A binder for this site on a DUF493 domain-containing protein from Bacteroidota faced a mixed chemical problem. The target's C-terminal segment offered backbone groups for hydrogen bonding, the neighboring helices presented leucines and a tyrosine, and charged side chains lay among them. One surface had to accommodate all three kinds of chemistry.

Target sequence: MEDLEALLGRLREKLSEQSWPDVYFFKFIVPTDNEKIGMIYAMFDDSADIQMHESKSNKYTSVSIKTVMIDVESILDIYRKASKIEGIISL

Starting nanobody (VHH) sequence: QVQLVESGGGLVQPGGSLRLSCAASGFTFSLYSFSWVRQAPGEGFEWVSSISTSGTTDDGDSAKGRFTTSRDDAKNTLYLQMSNLQPEDTGVYYCATDTRAGNLRYIDSWGQGTQVTVSS

The predicted pose of the binder on its target:
Amino acid sequence: MEDLEALLGRLREKLSEQSWPDVYFFKFIVPTDNEKIGMIYAMFDDSADIQMHESKSNKYTSVSIKTVMIDVESILDIYRKASKIEGIISL
Amino acid sequence: QVQLVESGGGLVQPGGSLRLSCAASGFTFSLYSFSWVRQAPGEGFEWVSSISTSGTTDDGDSAKGRFTTSRDDAKNTLYLQMSNLQPEDTGVYYCATDTRAGNLRYIDSWGQGTQVTVSS
Repeated sequence: MEDLEALLGRLREKLSEQSWPDVYFFKFIVPTDNEKIGMIYAMFDDSADIQMHESKSNKYTSVSIKTVMIDVESILDIYRKASKIEGIISL
Repeated sequence: QVQLVESGGGLVQPGGSLRLSCAASGFTFSLYSFSWVRQAPGEGFEWVSSISTSGTTDDGDSAKGRFTTSRDDAKNTLYLQMSNLQPEDTGVYYCATDTRAGNLRYIDSWGQGTQVTVSS
């Protein structure tokens, strides 16, 4: 198991090899819960393209977000916010 | 470096069984947790199950009671035994390394996927 900032450090290295601003795709899976889904929406502004798909059992919701990110640190901040959501999986 | 190759998918009738395999190379298998994730046509990704370095499993909704995840560290292979398959289990199944940090479960390195089709 790994410390969050260690994981984000590795991601920073990967992302710093491309130019920003640019379009970034986030994919999250959460247990289906209006509060958790609301927390995901709150992480992004109205310009983000958010698509949601519930699993066939309706227990999990897949959330795909396409948005312009201005720099690497703004991307990492999204993952920090996501880490506060219980049961979240990032793809 | 990290390479994961899924196999064992195919066409099966409802109620049937399949065993998926995920062959790993390029890293020390025993030090990693893994997840199975699937995607049905026109759907988002669904987390199926995970297995820790110690072999403890954590099952998603679709897996409870029907699917068993296991690992063989001597063979560098992850398995998903699926039983009582139904048409809604149709999709592409991926294995992936699973980094856990706080509440975040980050699906890091992915295989190419193997197709499972359940149809009469």

All structures and binding effects described here were computed, not measured. Numbering is sequential along each chain, so every position above 91 belongs to the binder.

In the starting model, the binder's third complementarity-determining region (CDR3) ran alongside the target's C-terminus, where Arg105 and Ile107 formed backbone hydrogen bonds. Binder Tyr106 lay against target Leu7, Tyr79 and Ser90, and Asp108 formed salt bridges with target Arg10 and Lys14. From the nanobody framework, Phe45 and Trp110 met target Leu91, and Trp47 met target Tyr60 and Ile89. Each variant was built on, and compared with, the best design so far, called the incumbent.

## Variant 1: position 105

Arg105→Tyr was predicted to impair binding. Tyrosine kept the backbone hydrogen bonds to target Ile88 and Ser90 and rested against Ile89, just as arginine had, so the contacts did not explain the loss. The starting design remained the incumbent.

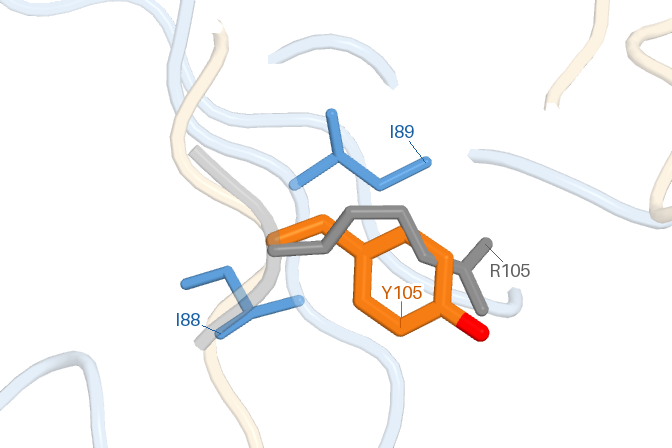
Arg105→Tyr beside target Ile88 and Ile89, with the old side chain gray, the new one orange and target residues blue. Here and below, any dashes link polar atoms that lie close in one sampled model; the text follows the consensus of the predictions, so the two can differ.

## Variant 2: positions 103 and 104

Asn103→Ser with Leu104→Trp underperformed in silico. Leucine had touched only target Ser83, whereas tryptophan also reached Leu4, Leu7, Tyr79 and Ile88 and hydrogen-bonded to Ser90. Serine, however, gave up asparagine's bond to the target Ser83 backbone and its contacts with Ile85 and Glu86, and Asp108 lost target Lys14. These losses may have outweighed the added packing.

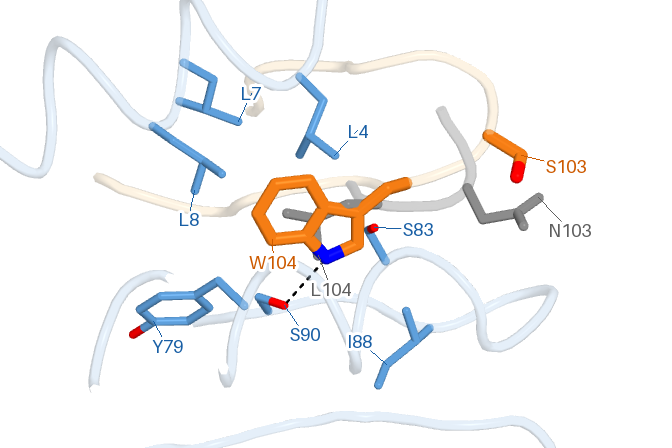
Asn103→Ser and Leu104→Trp with target residues including Leu4, Tyr79, Ser83 and Ser90.

## Variant 3: three aromatic side chains

Leu104→Tyr, Arg105→Tyr and Asp108→Trp together gave a predicted loss. Tyr104 packed more widely and hydrogen-bonded to target Ser90, but Tyr105 lacked the backbone bond to target Ile88. Trp108 replaced both salt bridges with packing against target Leu7, Arg10 and Leu11. Aromatic surface seemed a poor exchange for these polar interactions.

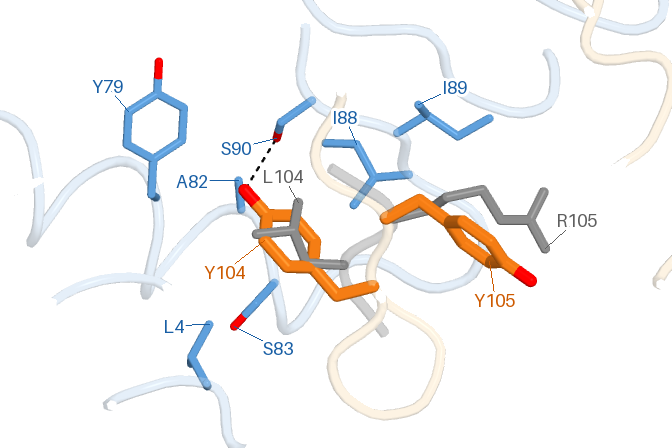
Leu104→Tyr and Arg105→Tyr near target Leu4, Ser83, Ile88, Ile89 and Ser90.

## Variant 4: positions 101 and 103

The pair Ala101→Tyr and Asn103→Arg was computed to be unfavorable. Tyr101 added hydrogen bonds to target Glu2 and Arg10, while Arg103 paired with target Glu86 and bonded to the backbone of Lys84 instead of Ser83. Elsewhere, Thr99, Tyr106 and Asp108 lost target Leu7, Tyr79 and Lys14, respectively, suggesting that the new bonds came at their neighbors' expense.

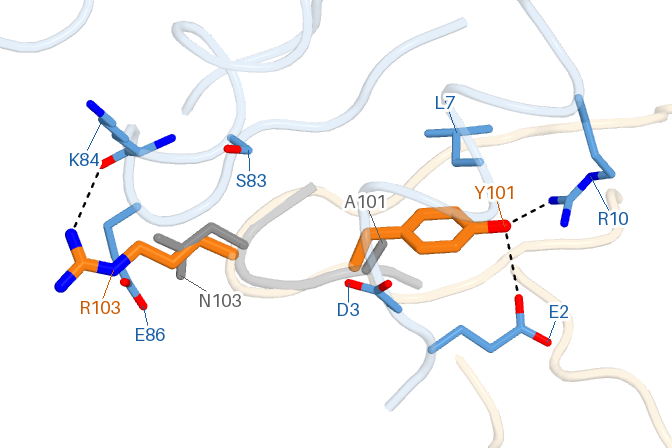
Ala101→Tyr and Asn103→Arg with target Glu2, Arg10, Lys84 and Glu86.

## Variant 5: the two CDR3 arginines

Arg100→Ile with Arg105→Glu produced a large predicted loss. The arginines had made backbone bonds to target Glu2, Ile88 and Ser90, but the variant could not be placed reliably on the target. The shift toward negative charge was one possible cause, with no contacts to confirm it.

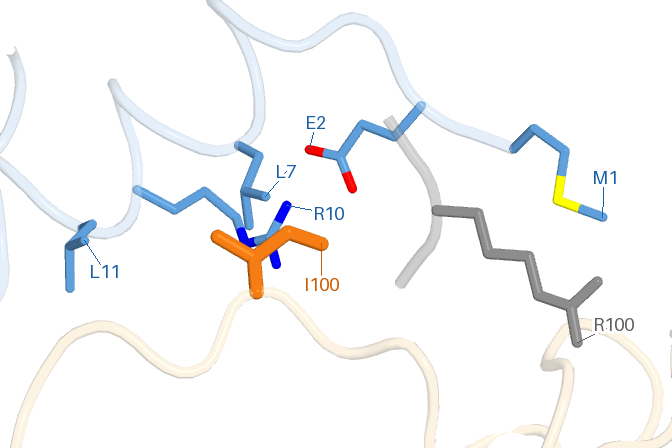
Arg100→Ile laid onto the earlier design's pose, near target Glu2, Leu7 and Arg10.

## Variant 6: position 105 again

Arg105→Leu was predicted to improve binding and gave a new incumbent. The backbone bonds to target Ile88 and Ser90 persisted, as did contact with Ile89, whose branched hydrocarbon plausibly suited leucine better than arginine or tyrosine. The framework also gained contacts with target Ile29, Glu54 and Lys56, although Tyr106 lost target Tyr79 and Asp108 lost target Lys14.

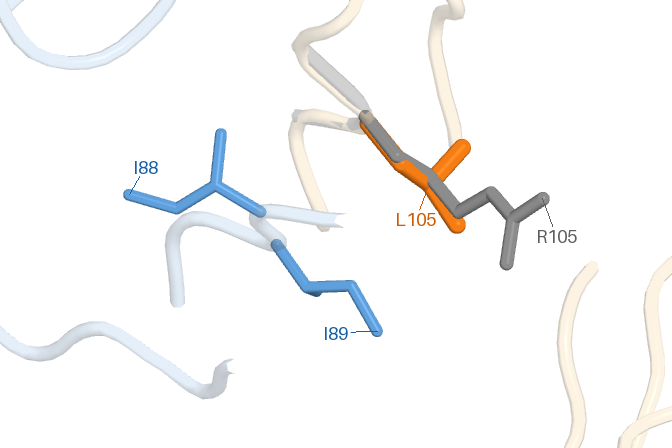
Arg105→Leu beside target Ile88 and Ile89.

## Variant 7: positions 31, 105 and 107

Binder substitutions Leu31→Ser, Leu105→Ala and Ile107→Phe underperformed in silico. Position 31, in CDR1, had no stable target contact before or after. The backbone bonds survived, but alanine offered target Ile89 less surface, and phenylalanine lacked isoleucine's contact with target Leu91. Poorer packing along the C-terminus was a likely cause.

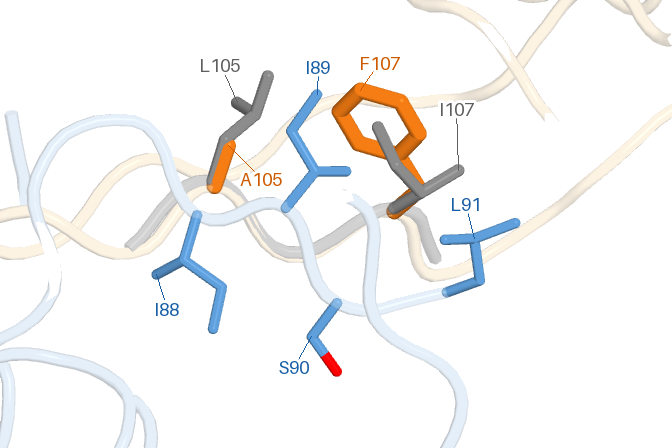
Leu105→Ala and Ile107→Phe along target Ile88 to Leu91.

## Variant 8: position 104

Leu104→Met left predicted binding essentially unchanged and was not adopted. The flexible methionine reached beyond target Ser83 to Tyr79, Ile88 and Ser90, and Asn103 gained a backbone bond with target Ser83. Thr99 and Arg100 both lost hold of target Glu2, perhaps cancelling the benefit.

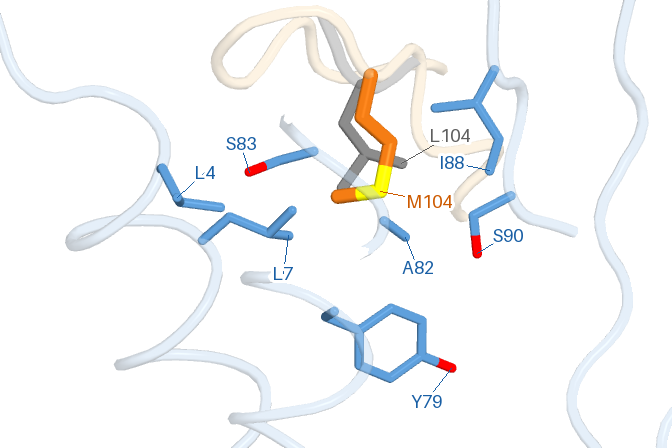
Leu104→Met among target Tyr79, Ser83, Ile88 and Ser90.

## Variant 9: position 106

Tyr106→Phe was computed to be about neutral, and the incumbent stood. The ring still lay against target Leu7 and Ser90, exchanging Leu11 for Tyr79. The tyrosine hydroxyl apparently contributed little in these largely nonpolar surroundings.

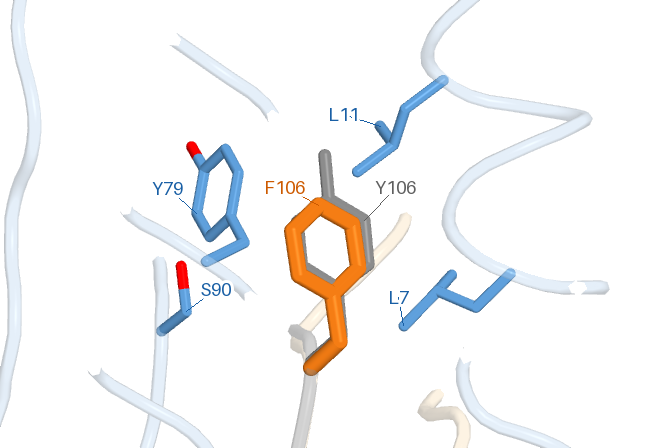
Tyr106→Phe with target Leu7, Leu11, Tyr79 and Ser90.

## Variant 10: positions 58, 106 and 107

Combining binder Asp58→Glu, Tyr106→Phe and Ile107→Leu made no clear difference in silico, and none was kept. Position 58, in CDR2, made no lasting contact, Phe106 added target Tyr79, and Leu107 reproduced isoleucine's interactions. Thr99 gained a hydrogen bond to target Arg10, but it and Arg100 lost target Glu2, so the changes may have balanced.

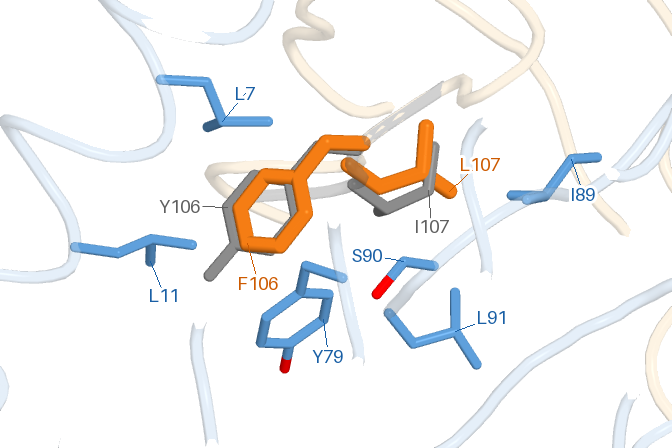
Tyr106→Phe and Ile107→Leu with target Leu7, Tyr79, Ile89 and Leu91.

## Variant 11: positions 104, 106 and 108

Leu104→Met, Tyr106→Phe and Asp108→Glu yielded a predicted gain, and all were carried forward. In the incumbent, Asp108 had no stable partner; glutamate, one methylene longer, formed a salt bridge with target Arg10. Met104 added target Ile88 and Ser90, and Phe106 traded target Leu11 for Tyr79. Because those two substitutions had each been neutral alone, the salt bridge was an attractive explanation, but a joint effect could not be excluded.

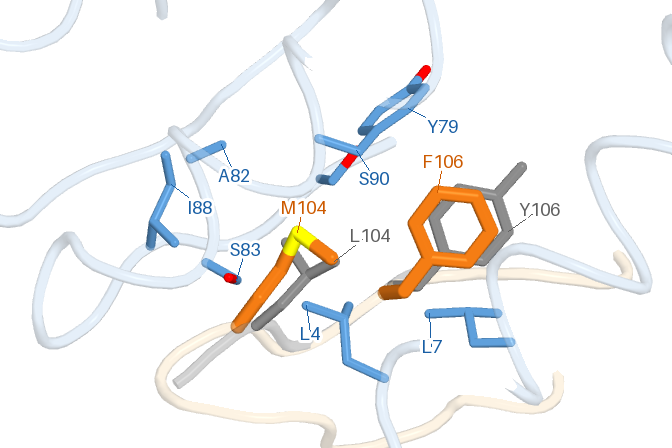
Leu104→Met and Tyr106→Phe near target Leu7, Tyr79, Ser83, Ile88 and Ser90.

## Variant 12: positions 106 and 108

Phe106→Tyr with Glu108→Gln was predicted to impair binding. Tyrosine kept the ring's contacts, whereas glutamine, similar to glutamate in size but uncharged, only grazed target Arg10. Since the two rings had earlier been interchangeable, the missing salt bridge was the likelier cause.

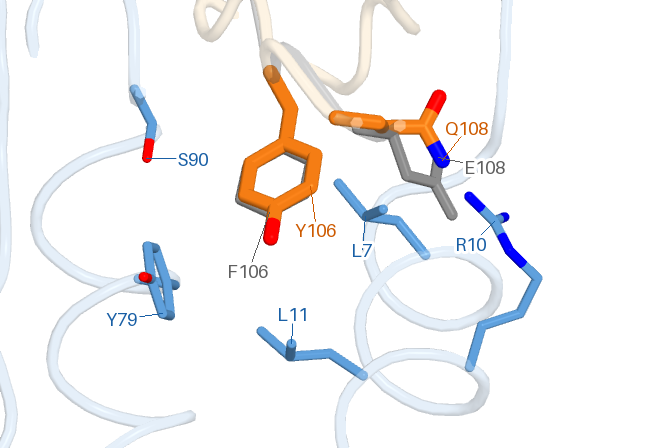
Phe106→Tyr and Glu108→Gln with target Leu7, Arg10, Tyr79 and Ser90.

## Variant 13: positions 99 and 107

With Thr99→Ala and Ile107→Leu, the variant outperformed the incumbent in silico and replaced it. Alanine surrendered threonine's hydrogen bond to target Arg10 and most of its contact with Glu2 and Leu7. Leu107 kept the backbone bond to target Ser90 and the contact with Leu91, but lost Ile89. These sparser contacts did not account for the gain, and neither substitution was tested alone.

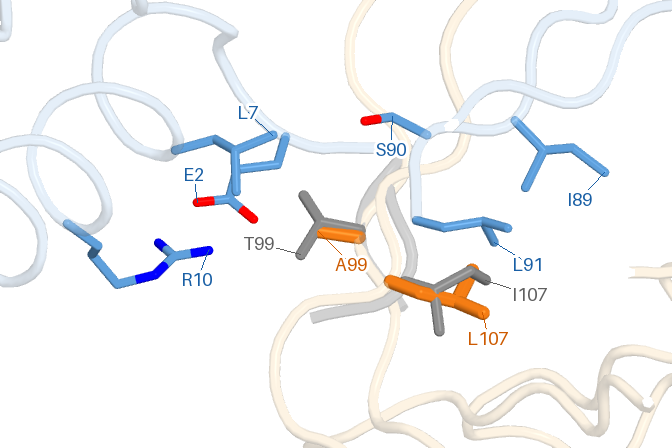
Thr99→Ala and Ile107→Leu with target Glu2, Arg10, Ser90 and Leu91.

## Variant 14: positions 103, 106 and 108

Asn103→Arg, Phe106→His and Glu108→Asp were computed to be strongly unfavorable together. The binder shifted, although Asp108 still paired with target Arg10. Arg103 exchanged asparagine's side-chain bonds to the target backbone for a salt bridge with Glu86. His106 hydrogen-bonded to target Ser90 but left Leu11 and Tyr79, suggesting that a polar ring suited this patch poorly.

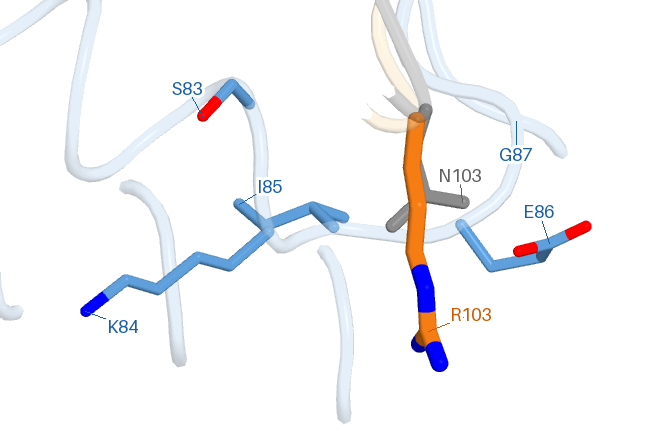
Asn103→Arg beside target Ser83 to Gly87.

## Variant 15: positions 104 to 106

Met104→Gly, Leu105→Lys and Phe106→Leu led to a predicted loss. Glycine could not replace methionine's packing against target Ser83, Ile88 and Ser90, and Leu106 no longer reached target Leu7 or Leu11. Lys105 preserved the backbone bonds but put a charged residue beside target Ile89. Reduced hydrophobic contact probably contributed.

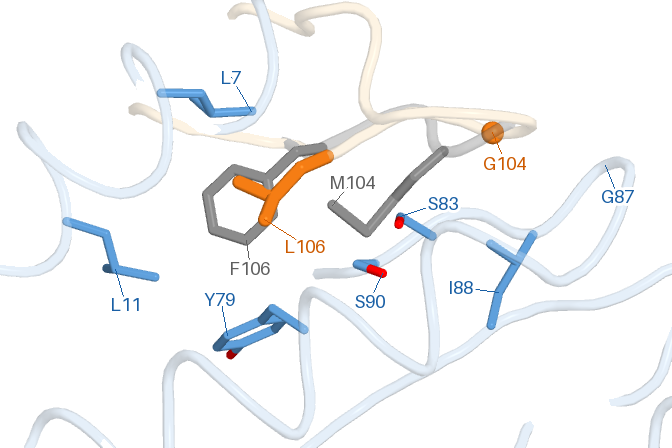
Met104→Gly and Phe106→Leu with target Leu7, Leu11, Tyr79, Ser83 and Ile88.

## Variant 16: two phenylalanines

The variant carrying Met104→Phe and Leu107→Phe underperformed by a wide margin in silico. Both rings added contacts, Phe104 with target Leu4, Tyr79 and Ala82, and Phe107 with target Ile89. Yet Asn103 lost its hydrogen bonds to target Ser83 and its contact with Ile85, as though the extra bulk had displaced it.

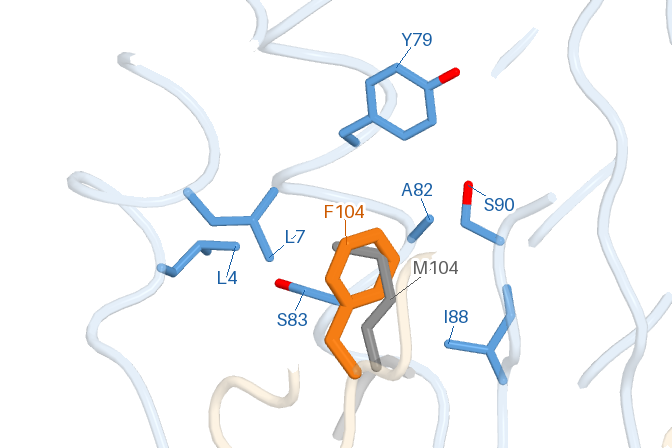
Met104→Phe among target Leu4, Tyr79, Ala82 and Ser83.

## Variant 17: position 103

Asn103→Tyr alone was computed to be unfavorable. Tyrosine kept the main-chain bond with target Ser83 and the packing against Lys84, Ile85 and Glu86, but lost the amide's bonds to the Ser83 and Lys84 backbone. This pointed to a role for the amide, although binder Asp61 also lost its bond to target Ser57.

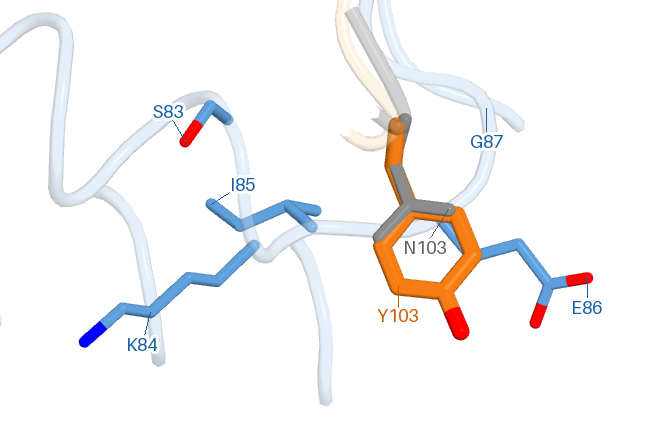
Asn103→Tyr beside target Ser83, Lys84, Ile85 and Glu86.

## Variant 18: positions 34, 103 and 104

Binder Phe34→Leu, Asn103→Gly and Met104→Leu were predicted to impair binding severely. Glycine lost asparagine's hydrogen bonds, and Leu104 fell short of target Ile88. Position 34, in CDR1, had no stable target contact, so any effect there was presumably indirect. The three contributions could not be separated.

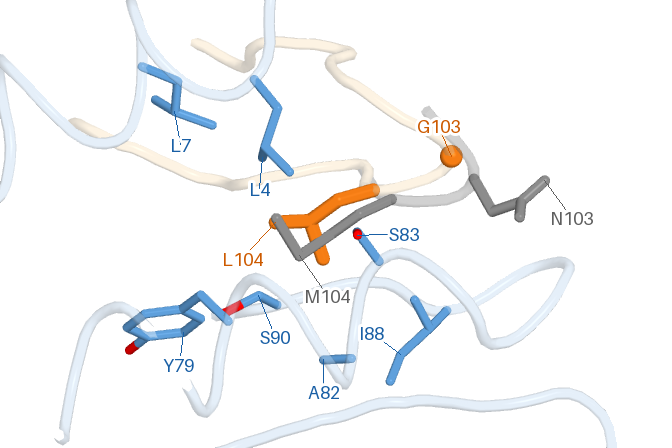
Asn103→Gly and Met104→Leu near target Tyr79, Ser83, Ile88 and Ser90.

## Variant 19: position 106 again

Phe106→Ser by itself caused a large predicted loss. Phenylalanine had contacted target Leu7, Leu11, Tyr79 and Ser90; with serine, no dependable binding geometry emerged. A small polar side chain presumably could not cover that hydrophobic surface.

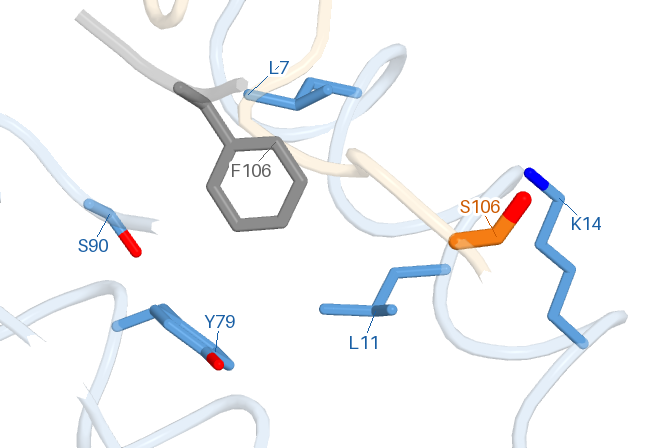
Phe106→Ser laid onto the earlier design's pose, with target Leu7, Leu11, Tyr79 and Ser90.

## What the predictions favored

The best design was variant 13, which far outperformed the starting nanobody in silico and had a confidently modelled interface. It carried Thr99→Ala, Leu104→Met, Arg105→Leu, Tyr106→Phe, Ile107→Leu and Asp108→Glu.

Final sequence: QVQLVESGGGLVQPGGSLRLSCAASGFTFSLYSFSWVRQAPGEGFEWVSSISTSGTTDDGDSAKGRFTTSRDDAKNTLYLQMSNLQPEDTGVYYCATDARAGNMLFLESWGQGTQVTVSS

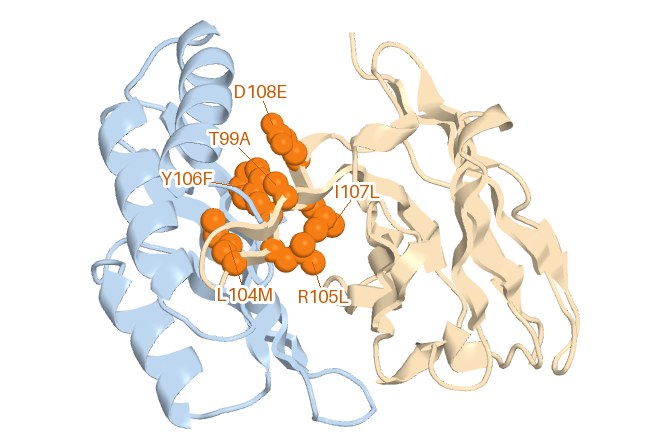
The final complex, with the target pale blue, the binder pale orange and side chains that differ from the start as orange spheres.

The predictions favored a CDR3 whose backbone paired with target Ile88 and Ser90, with leucine at 105 against target Ile89 and leucine or isoleucine at 107 against target Leu91. Position 106 called for phenylalanine or tyrosine over the helical hydrophobic patch. Two polar residues flanked this core: asparagine at 103, bonded to the backbone of target Ser83 and Lys84, and glutamate at 108, paired with target Arg10. Methionine or leucine served at 104, and alanine sufficed at 99. Framework Phe45, Trp47 and Trp110 covered the target's C-terminus but were never varied.

The predictions argued against a small polar residue at 106, replacing Asn103 or removing the charge at 108. Aromatic side chains at 104, 105 or 107 appeared only in variants that underperformed, though mostly alongside other substitutions. Added contact was a poor guide to predicted binding, particularly when it cost existing hydrogen bonds or salt bridges.